Q: The target is an acetyltransferase-like protein from Deinococcus: MTGDLQVRNDAAQSRYELTQGGEVLGYAEYEAQGDTLDFTHTQVSEEHQGEGLGERLVRGALDDVRAQGQKVIASCPFVGSFIRKHAEYGDLLA

The starting nanobody, numbered sequentially rather than by an antibody scheme, is: QVQLQESGGGLVQAGGSLRLSCAASGSTDGIGWMGWYRQAPGKQRELVAVINDERIRLADSVKGRFTISRDNAKNTVYLQMDSLRPEDTAVYYCNAIQFGYLAKSYWGQGTQVTVSS

A: All structures and outcomes here are computed predictions, not measurements.

Q: The first variant is R55K/F99E. The binder's Arg55, in CDR2, grazes target Lys85, while Phe99, in CDR3, rests against target Ile83 and Arg84. Does the pair damage binding?

A: It does; predicted binding suffers badly, and the starting design remains the baseline. No reliable pose emerges to show new contacts. A likely cost is putting a charged carboxylate where an aromatic ring covers a nonpolar patch of target helix.

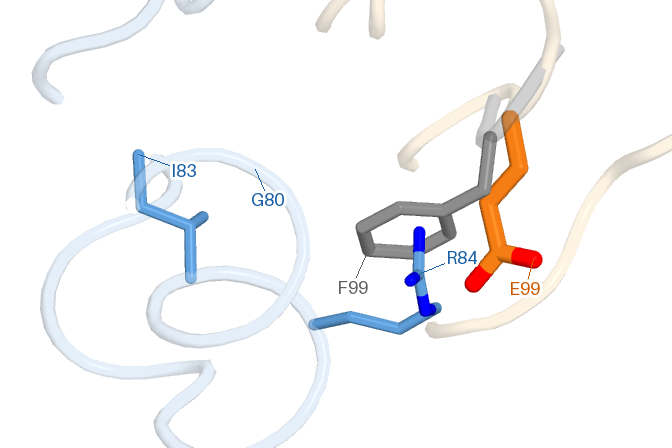
F99E beside target Gly80, Ile83 and Arg84, with the old side chain gray, the new one orange and target residues blue. Throughout, dashed lines are the polar contacts of just the one model drawn; the text goes by what most predictions agree on, which may be fewer bonds.

Q: The binder's Trp33, in CDR1, hydrogen-bonds to the backbone of target Arg84 and lies against Ala87. Does W33F/F99Y, which also alters the ring over target Ile83, reduce binding?

A: Yes, it sharply reduces predicted binding and leaves the pose uncertain. Both replacements stay aromatic, but phenylalanine lacks tryptophan's hydrogen-bonding NH, and tyrosine adds a hydroxyl that needs room and a partner. Either could be responsible.

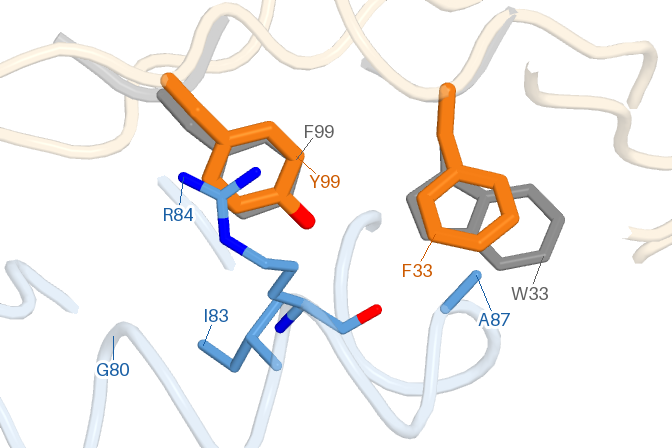
W33F/F99Y overlaid on the baseline pose, near target Gly80, Ile83, Arg84 and Ala87.

Q: R57N/F99D replaces the binder's Arg57, a CDR2 residue salt-bridged to target Glu88, and Phe99 on the helix. How does it fare against the baseline?

A: It is predicted to fare far worse, with no dependable placement. Neutral asparagine cannot keep the salt bridge, and aspartate is short and charged, so two interactions are probably lost together.

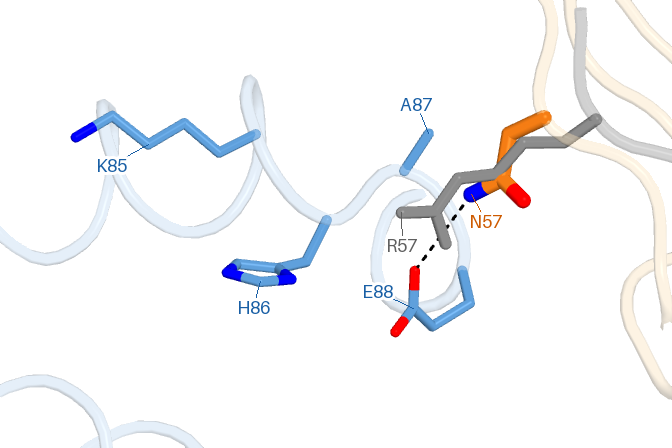
R57N with target Lys85, His86, Ala87 and Glu88.

Q: R55W/R57N changes only the binder's arginines beside target Lys85 and Glu88. Any binding benefit?

A: None. It is a large predicted liability, and the complex is poorly defined even with Phe99 intact. That suggests the salt bridge matters, although the bulky tryptophan could also be at fault.

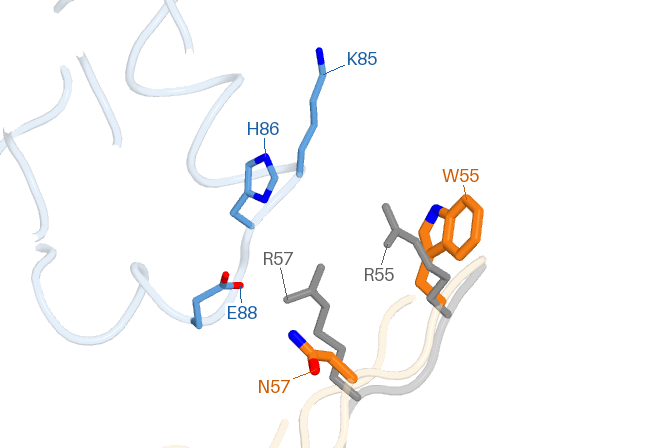
R55W/R57N near target Lys85, His86 and Glu88.

Q: The binder's Ser105, in CDR3, hydrogen-bonds to the backbone of target Gly90 and touches Leu93. If F99Y/S105K were made, changing that serine and the ring on the helix, would it lose grip?

A: Yes, its modelled grip loosens greatly, and no clear pose remains. Lysine may be too long to reproduce serine's close hydrogen bond, but its effect cannot be separated from the tyrosine's.

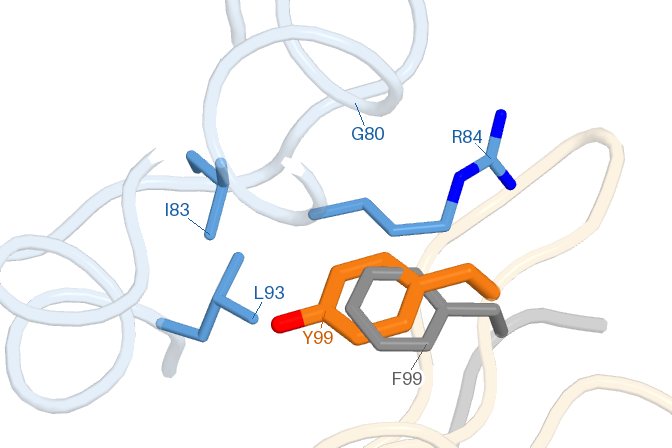
F99Y with target Gly80, Ile83, Arg84 and Leu93.

Q: R57P/F99Y alters the binder's partners for target Glu88 and for Ile83 and Arg84. Does it weaken binding?

A: Yes, markedly in the prediction, which settles on no convincing arrangement. Proline removes the positive charge and restricts the backbone, either of which could add to any cost of the tyrosine.

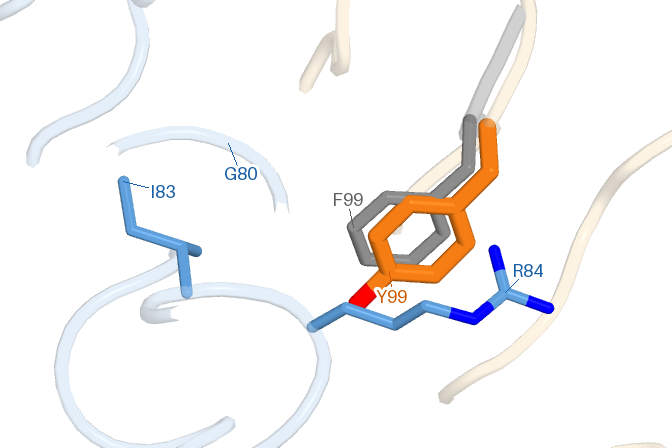
F99Y next to target Gly80, Ile83 and Arg84.

Q: Assess whether F99E/S105Y damages binding. It replaces the binder's ring over target Ile83 and its serine bonded to target Gly90.

A: It does; computed binding suffers heavily, and the new contacts cannot be trusted. Glutamate again puts charge at a nonpolar contact, while tyrosine may crowd the serine's site.

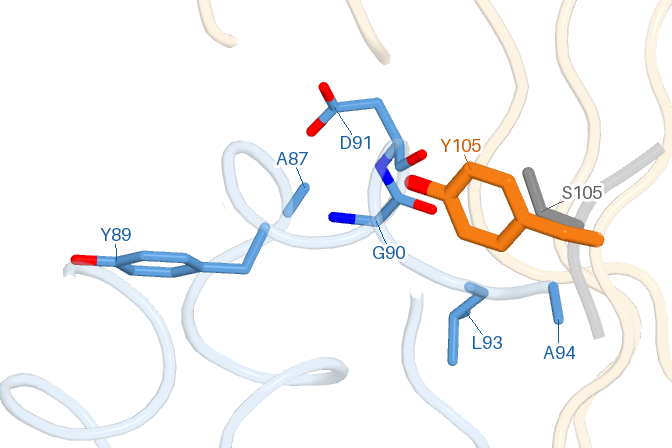
S105Y overlaid on the baseline pose, with target Ala87, Tyr89, Gly90, Asp91, Leu93 and Ala94.

Q: Does F99N/S105R, at those same two contacts, reduce binding?

A: Yes, predicted binding falls steeply, without a credible pose. Arginine might seem suited to nearby target Asp91, but nothing shows such a pairing. Asparagine, though uncharged, probably cannot supply the broad surface of phenylalanine.

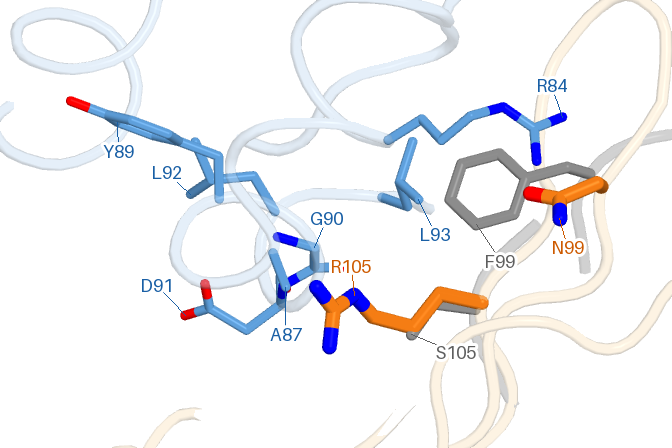
F99N/S105R overlaid on the baseline pose, with target Arg84, Ala87, Tyr89, Gly90, Asp91, Leu92 and Leu93.

Q: R55K/F99Y keeps a positive charge beside target Lys85 and a ring at the contact with target Ile83 and Arg84. Briefly, how does it compare with the baseline?

A: It fares far worse in the prediction, and its placement is unresolved. Since the binder's Arg55 makes so little contact, suspicion falls on the added hydroxyl at 99, though this pair does not isolate it.

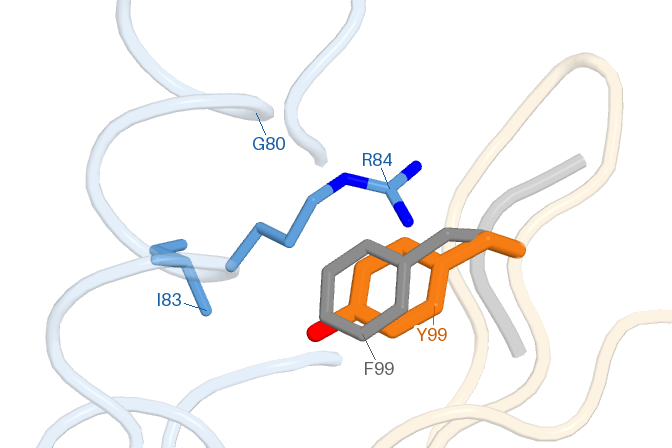
F99Y alongside target Gly80, Ile83 and Arg84.

Q: Any benefit from R55I/F99Y, which combines that ring replacement with a nonpolar residue where the binder brushes target Lys85?

A: None; predicted binding is much poorer, again with no firm pose. Tyrosine at 99 has now accompanied large losses with several different partners, making it the simplest common explanation.

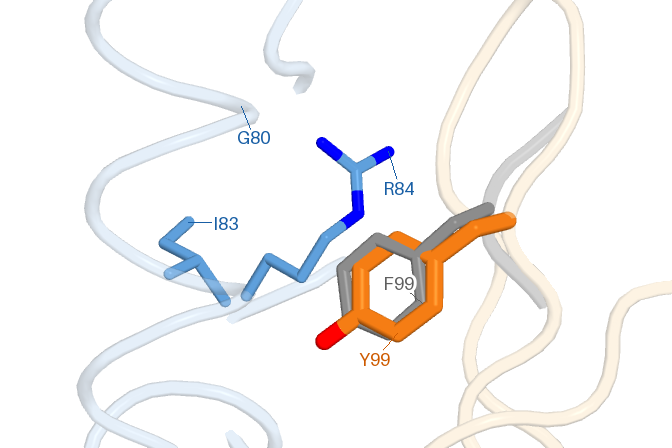
F99Y and target residues Gly80, Ile83 and Arg84.

Q: R55E/R57K reverses the binder's charge near target Lys85 and swaps the arginine paired with target Glu88 for lysine. Would this variant lose grip?

A: No, its grip is predicted to tighten, and it becomes the baseline. The binder's Lys57 keeps the salt bridge and adds a hydrogen bond to the backbone of target Lys85. Its Glu55 makes no consistent contact, but may ease repulsion near that target lysine. The gain belongs to the pair.

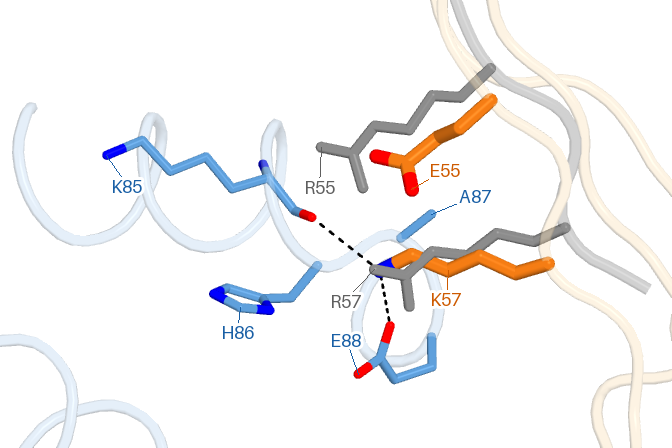
R55E/R57K with target Lys85, His86, Ala87 and Glu88.

Q: On this baseline, does F99I/L102R weaken binding? The binder's Phe99 covers target Ile83 and Arg84, and its Leu102, in CDR3, touches Ser75 in a target loop.

A: Yes, severely according to the prediction, which offers no trustworthy complex. Branched isoleucine may be a poor substitute for a flat ring, or arginine may be hard to accommodate beside the loop.

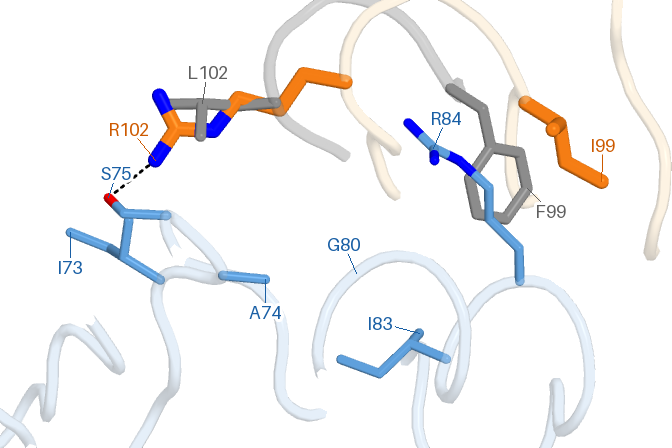
F99I/L102R with target Ile73, Ala74, Ser75, Gly80, Ile83 and Arg84.

Q: Assess whether F99L/S105D damages binding, given that it replaces the same ring and the binder's serine at target Gly90 and Leu93.

A: It does; expected binding suffers greatly, and the pose is doubtful. Aspartate's side chain cannot donate a hydrogen bond as serine's does, and it may repel target Asp91. Leucine could also cover the helix less well.

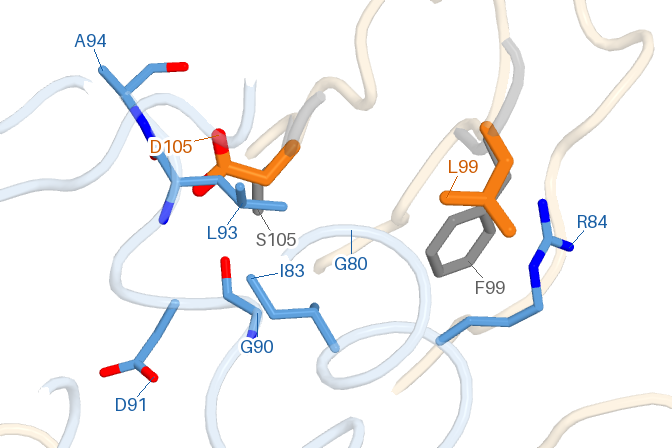
F99L/S105D overlaid on the baseline pose, with target Gly80, Ile83, Arg84, Gly90, Asp91, Leu93 and Ala94.

Q: In the binder's CDR3, Ile97 sits against target Gly90, and Lys104 only skims target Leu93. Does I97F/K104R reduce binding?

A: Yes, the computed reduction is large, with no secure pose to explain it. Glycine allows a close approach, so a bigger ring opposite it might hold the proteins apart. A contribution from the arginine remains possible.

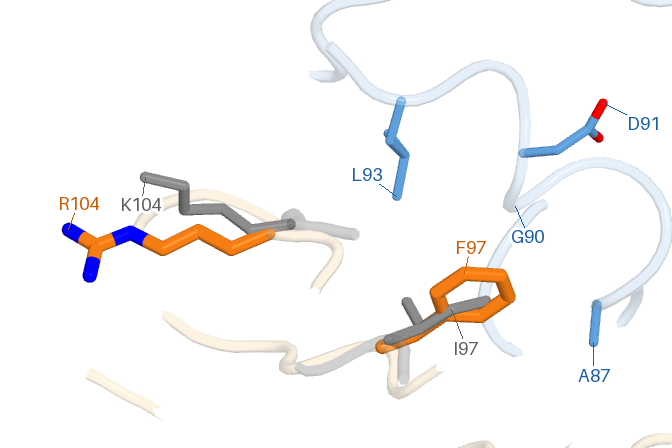
I97F/K104R near target Ala87, Gly90, Asp91 and Leu93.

Q: A103R/S105Y enlarges the binder's Ala103 and Ser105, two CDR3 residues touching target Leu93. How does it fare?

A: Far worse than the baseline, by prediction, and it cannot be placed reliably. Arginine may bury a charge against nonpolar surface, while tyrosine probably forfeits serine's hydrogen bond.

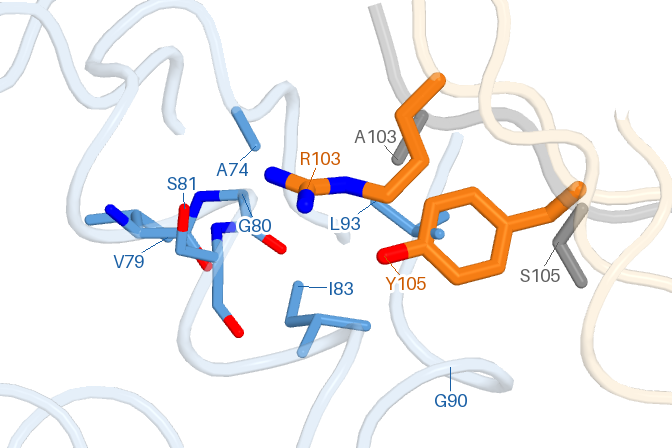
A103R/S105Y overlaid on the baseline pose, with target Ala74, Val79, Gly80, Ser81, Ile83, Gly90 and Leu93.

Q: Any benefit from K57R/A103R? The binder's Lys57 engages target Lys85 and Glu88, and its Ala103 meets target Leu93.

A: None. It is a major predicted liability, with unclear contacts. Arginine at 57 forms a salt bridge in the starting design, so the one at 103 is the likelier cause, although the binder's position 55 has also changed since then.

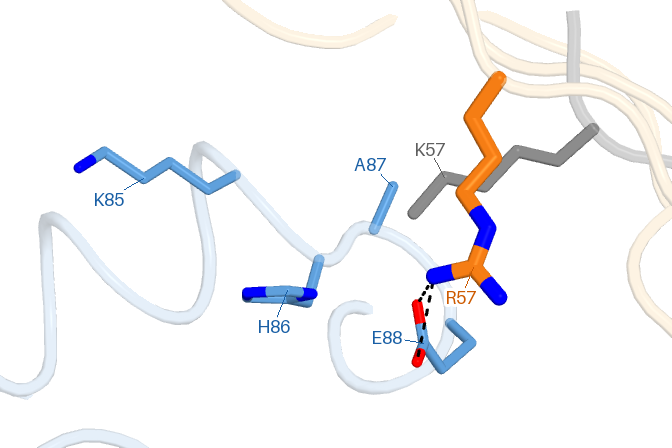
K57R beside target Lys85, His86, Ala87 and Glu88.

Q: The binder's Val50, in CDR2, only just reaches target Ala87, and its Ala103 contacts target Leu93 alone. If V50L/A103L were made, would it lose grip?

A: No, its modelled grip tightens greatly, and both replacements join the baseline. The binder's Leu50 settles against target Ala87, while its Leu103 spans target Gly80, Ile83, Arg84 and Leu93. The leucines probably fill underused space with nonpolar surface, though their separate shares are unknown.

Other binder residues adjust too. Tyr37 gains a hydrogen bond to the backbone of target Glu88, Ile97 reaches target Ala87, and Leu102 meets target Ile73, while Phe99 loses its contact with target Ile83.

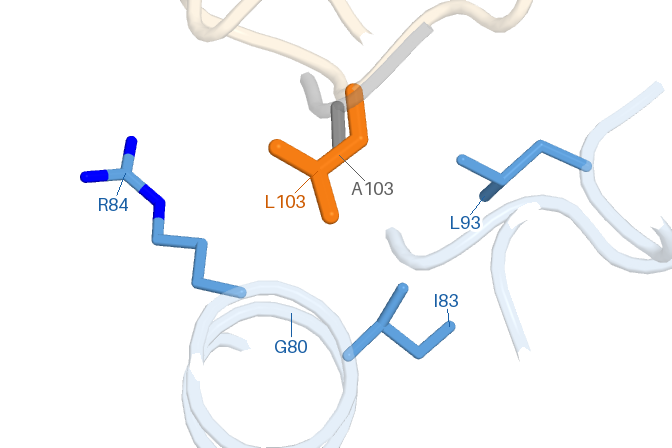
A103L with target Gly80, Ile83, Arg84 and Leu93.

Q: Does L58Y/S105Q weaken binding? The binder's Leu58, in CDR2, has no lasting target contact, and its Ser105 still bonds to target Gly90 and touches Leu93.

A: No, predicted binding looks about the same, so the baseline stays. The binder's Tyr58 finds no steady partner either. Its Gln105 lies against target Asp91 and Leu93 and hydrogen-bonds to both backbones, but the bond to target Gly90 disappears, as does the one from binder Tyr37 to target Glu88. The gains and losses may simply cancel.

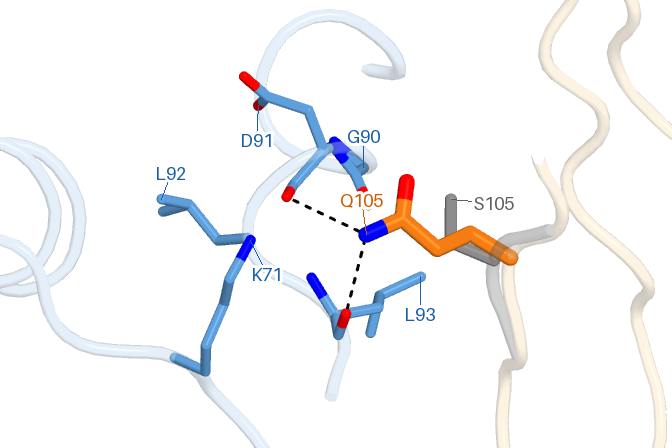
S105Q with target Lys71, Gly90, Asp91, Leu92 and Leu93.

Q: Which design is best overall?

A: The one carrying V50L/R55E/R57K/A103L, predicted to bind far better than the start and with a confidently modelled interface: QVQLQESGGGLVQAGGSLRLSCAASGSTDGIGWMGWYRQAPGKQRELVALINDEEIKLADSVKGRFTISRDNAKNTVYLQMDSLRPEDTAVYYCNAIQFGYLLKSYWGQGTQVTVSS

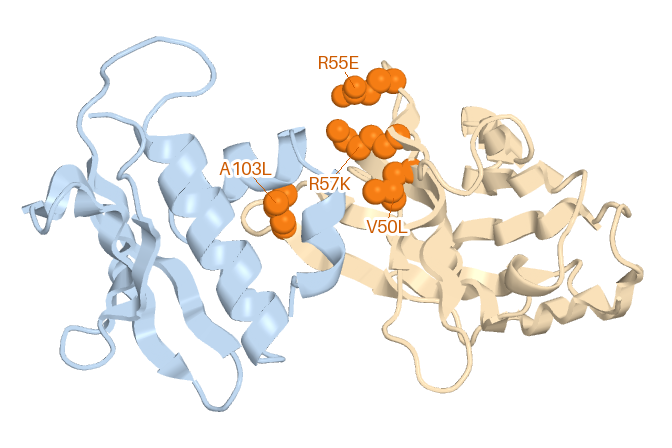
The whole final complex, with the target pale blue, the binder pale orange and side chains that differ from the start as orange spheres.

Q: What does this target want from a binder?

A: The predictions favor close nonpolar packing along the target from Gly80 to Leu93. On the binder, that means leucines at 50 and 103, supported by Ile97 against target Ala87 and Leu102 against target Ile73. The binder's framework contributes as well, with Leu47 on target Glu88, and Tyr37 and Trp107 on target Asp91.

They also favor a few polar anchors: a positive residue at binder position 57 for target Glu88, best seen as lysine alongside Glu55, and hydrogen bonds from the binder's Trp33, Tyr37 and Ser105 to the target backbone. Glutamine, another neutral donor, appears tolerated at 105.

Keep the binder's Phe99, since every variant replacing it is predicted to be far worse, even with tyrosine or leucine. The predictions also discourage losing the charge at 57, arginine at 103, phenylalanine at 33 or 97, and charged or aromatic residues at 105. All these warnings come from paired replacements, so they are strongest where the loss recurs with different partners, as it does at 99.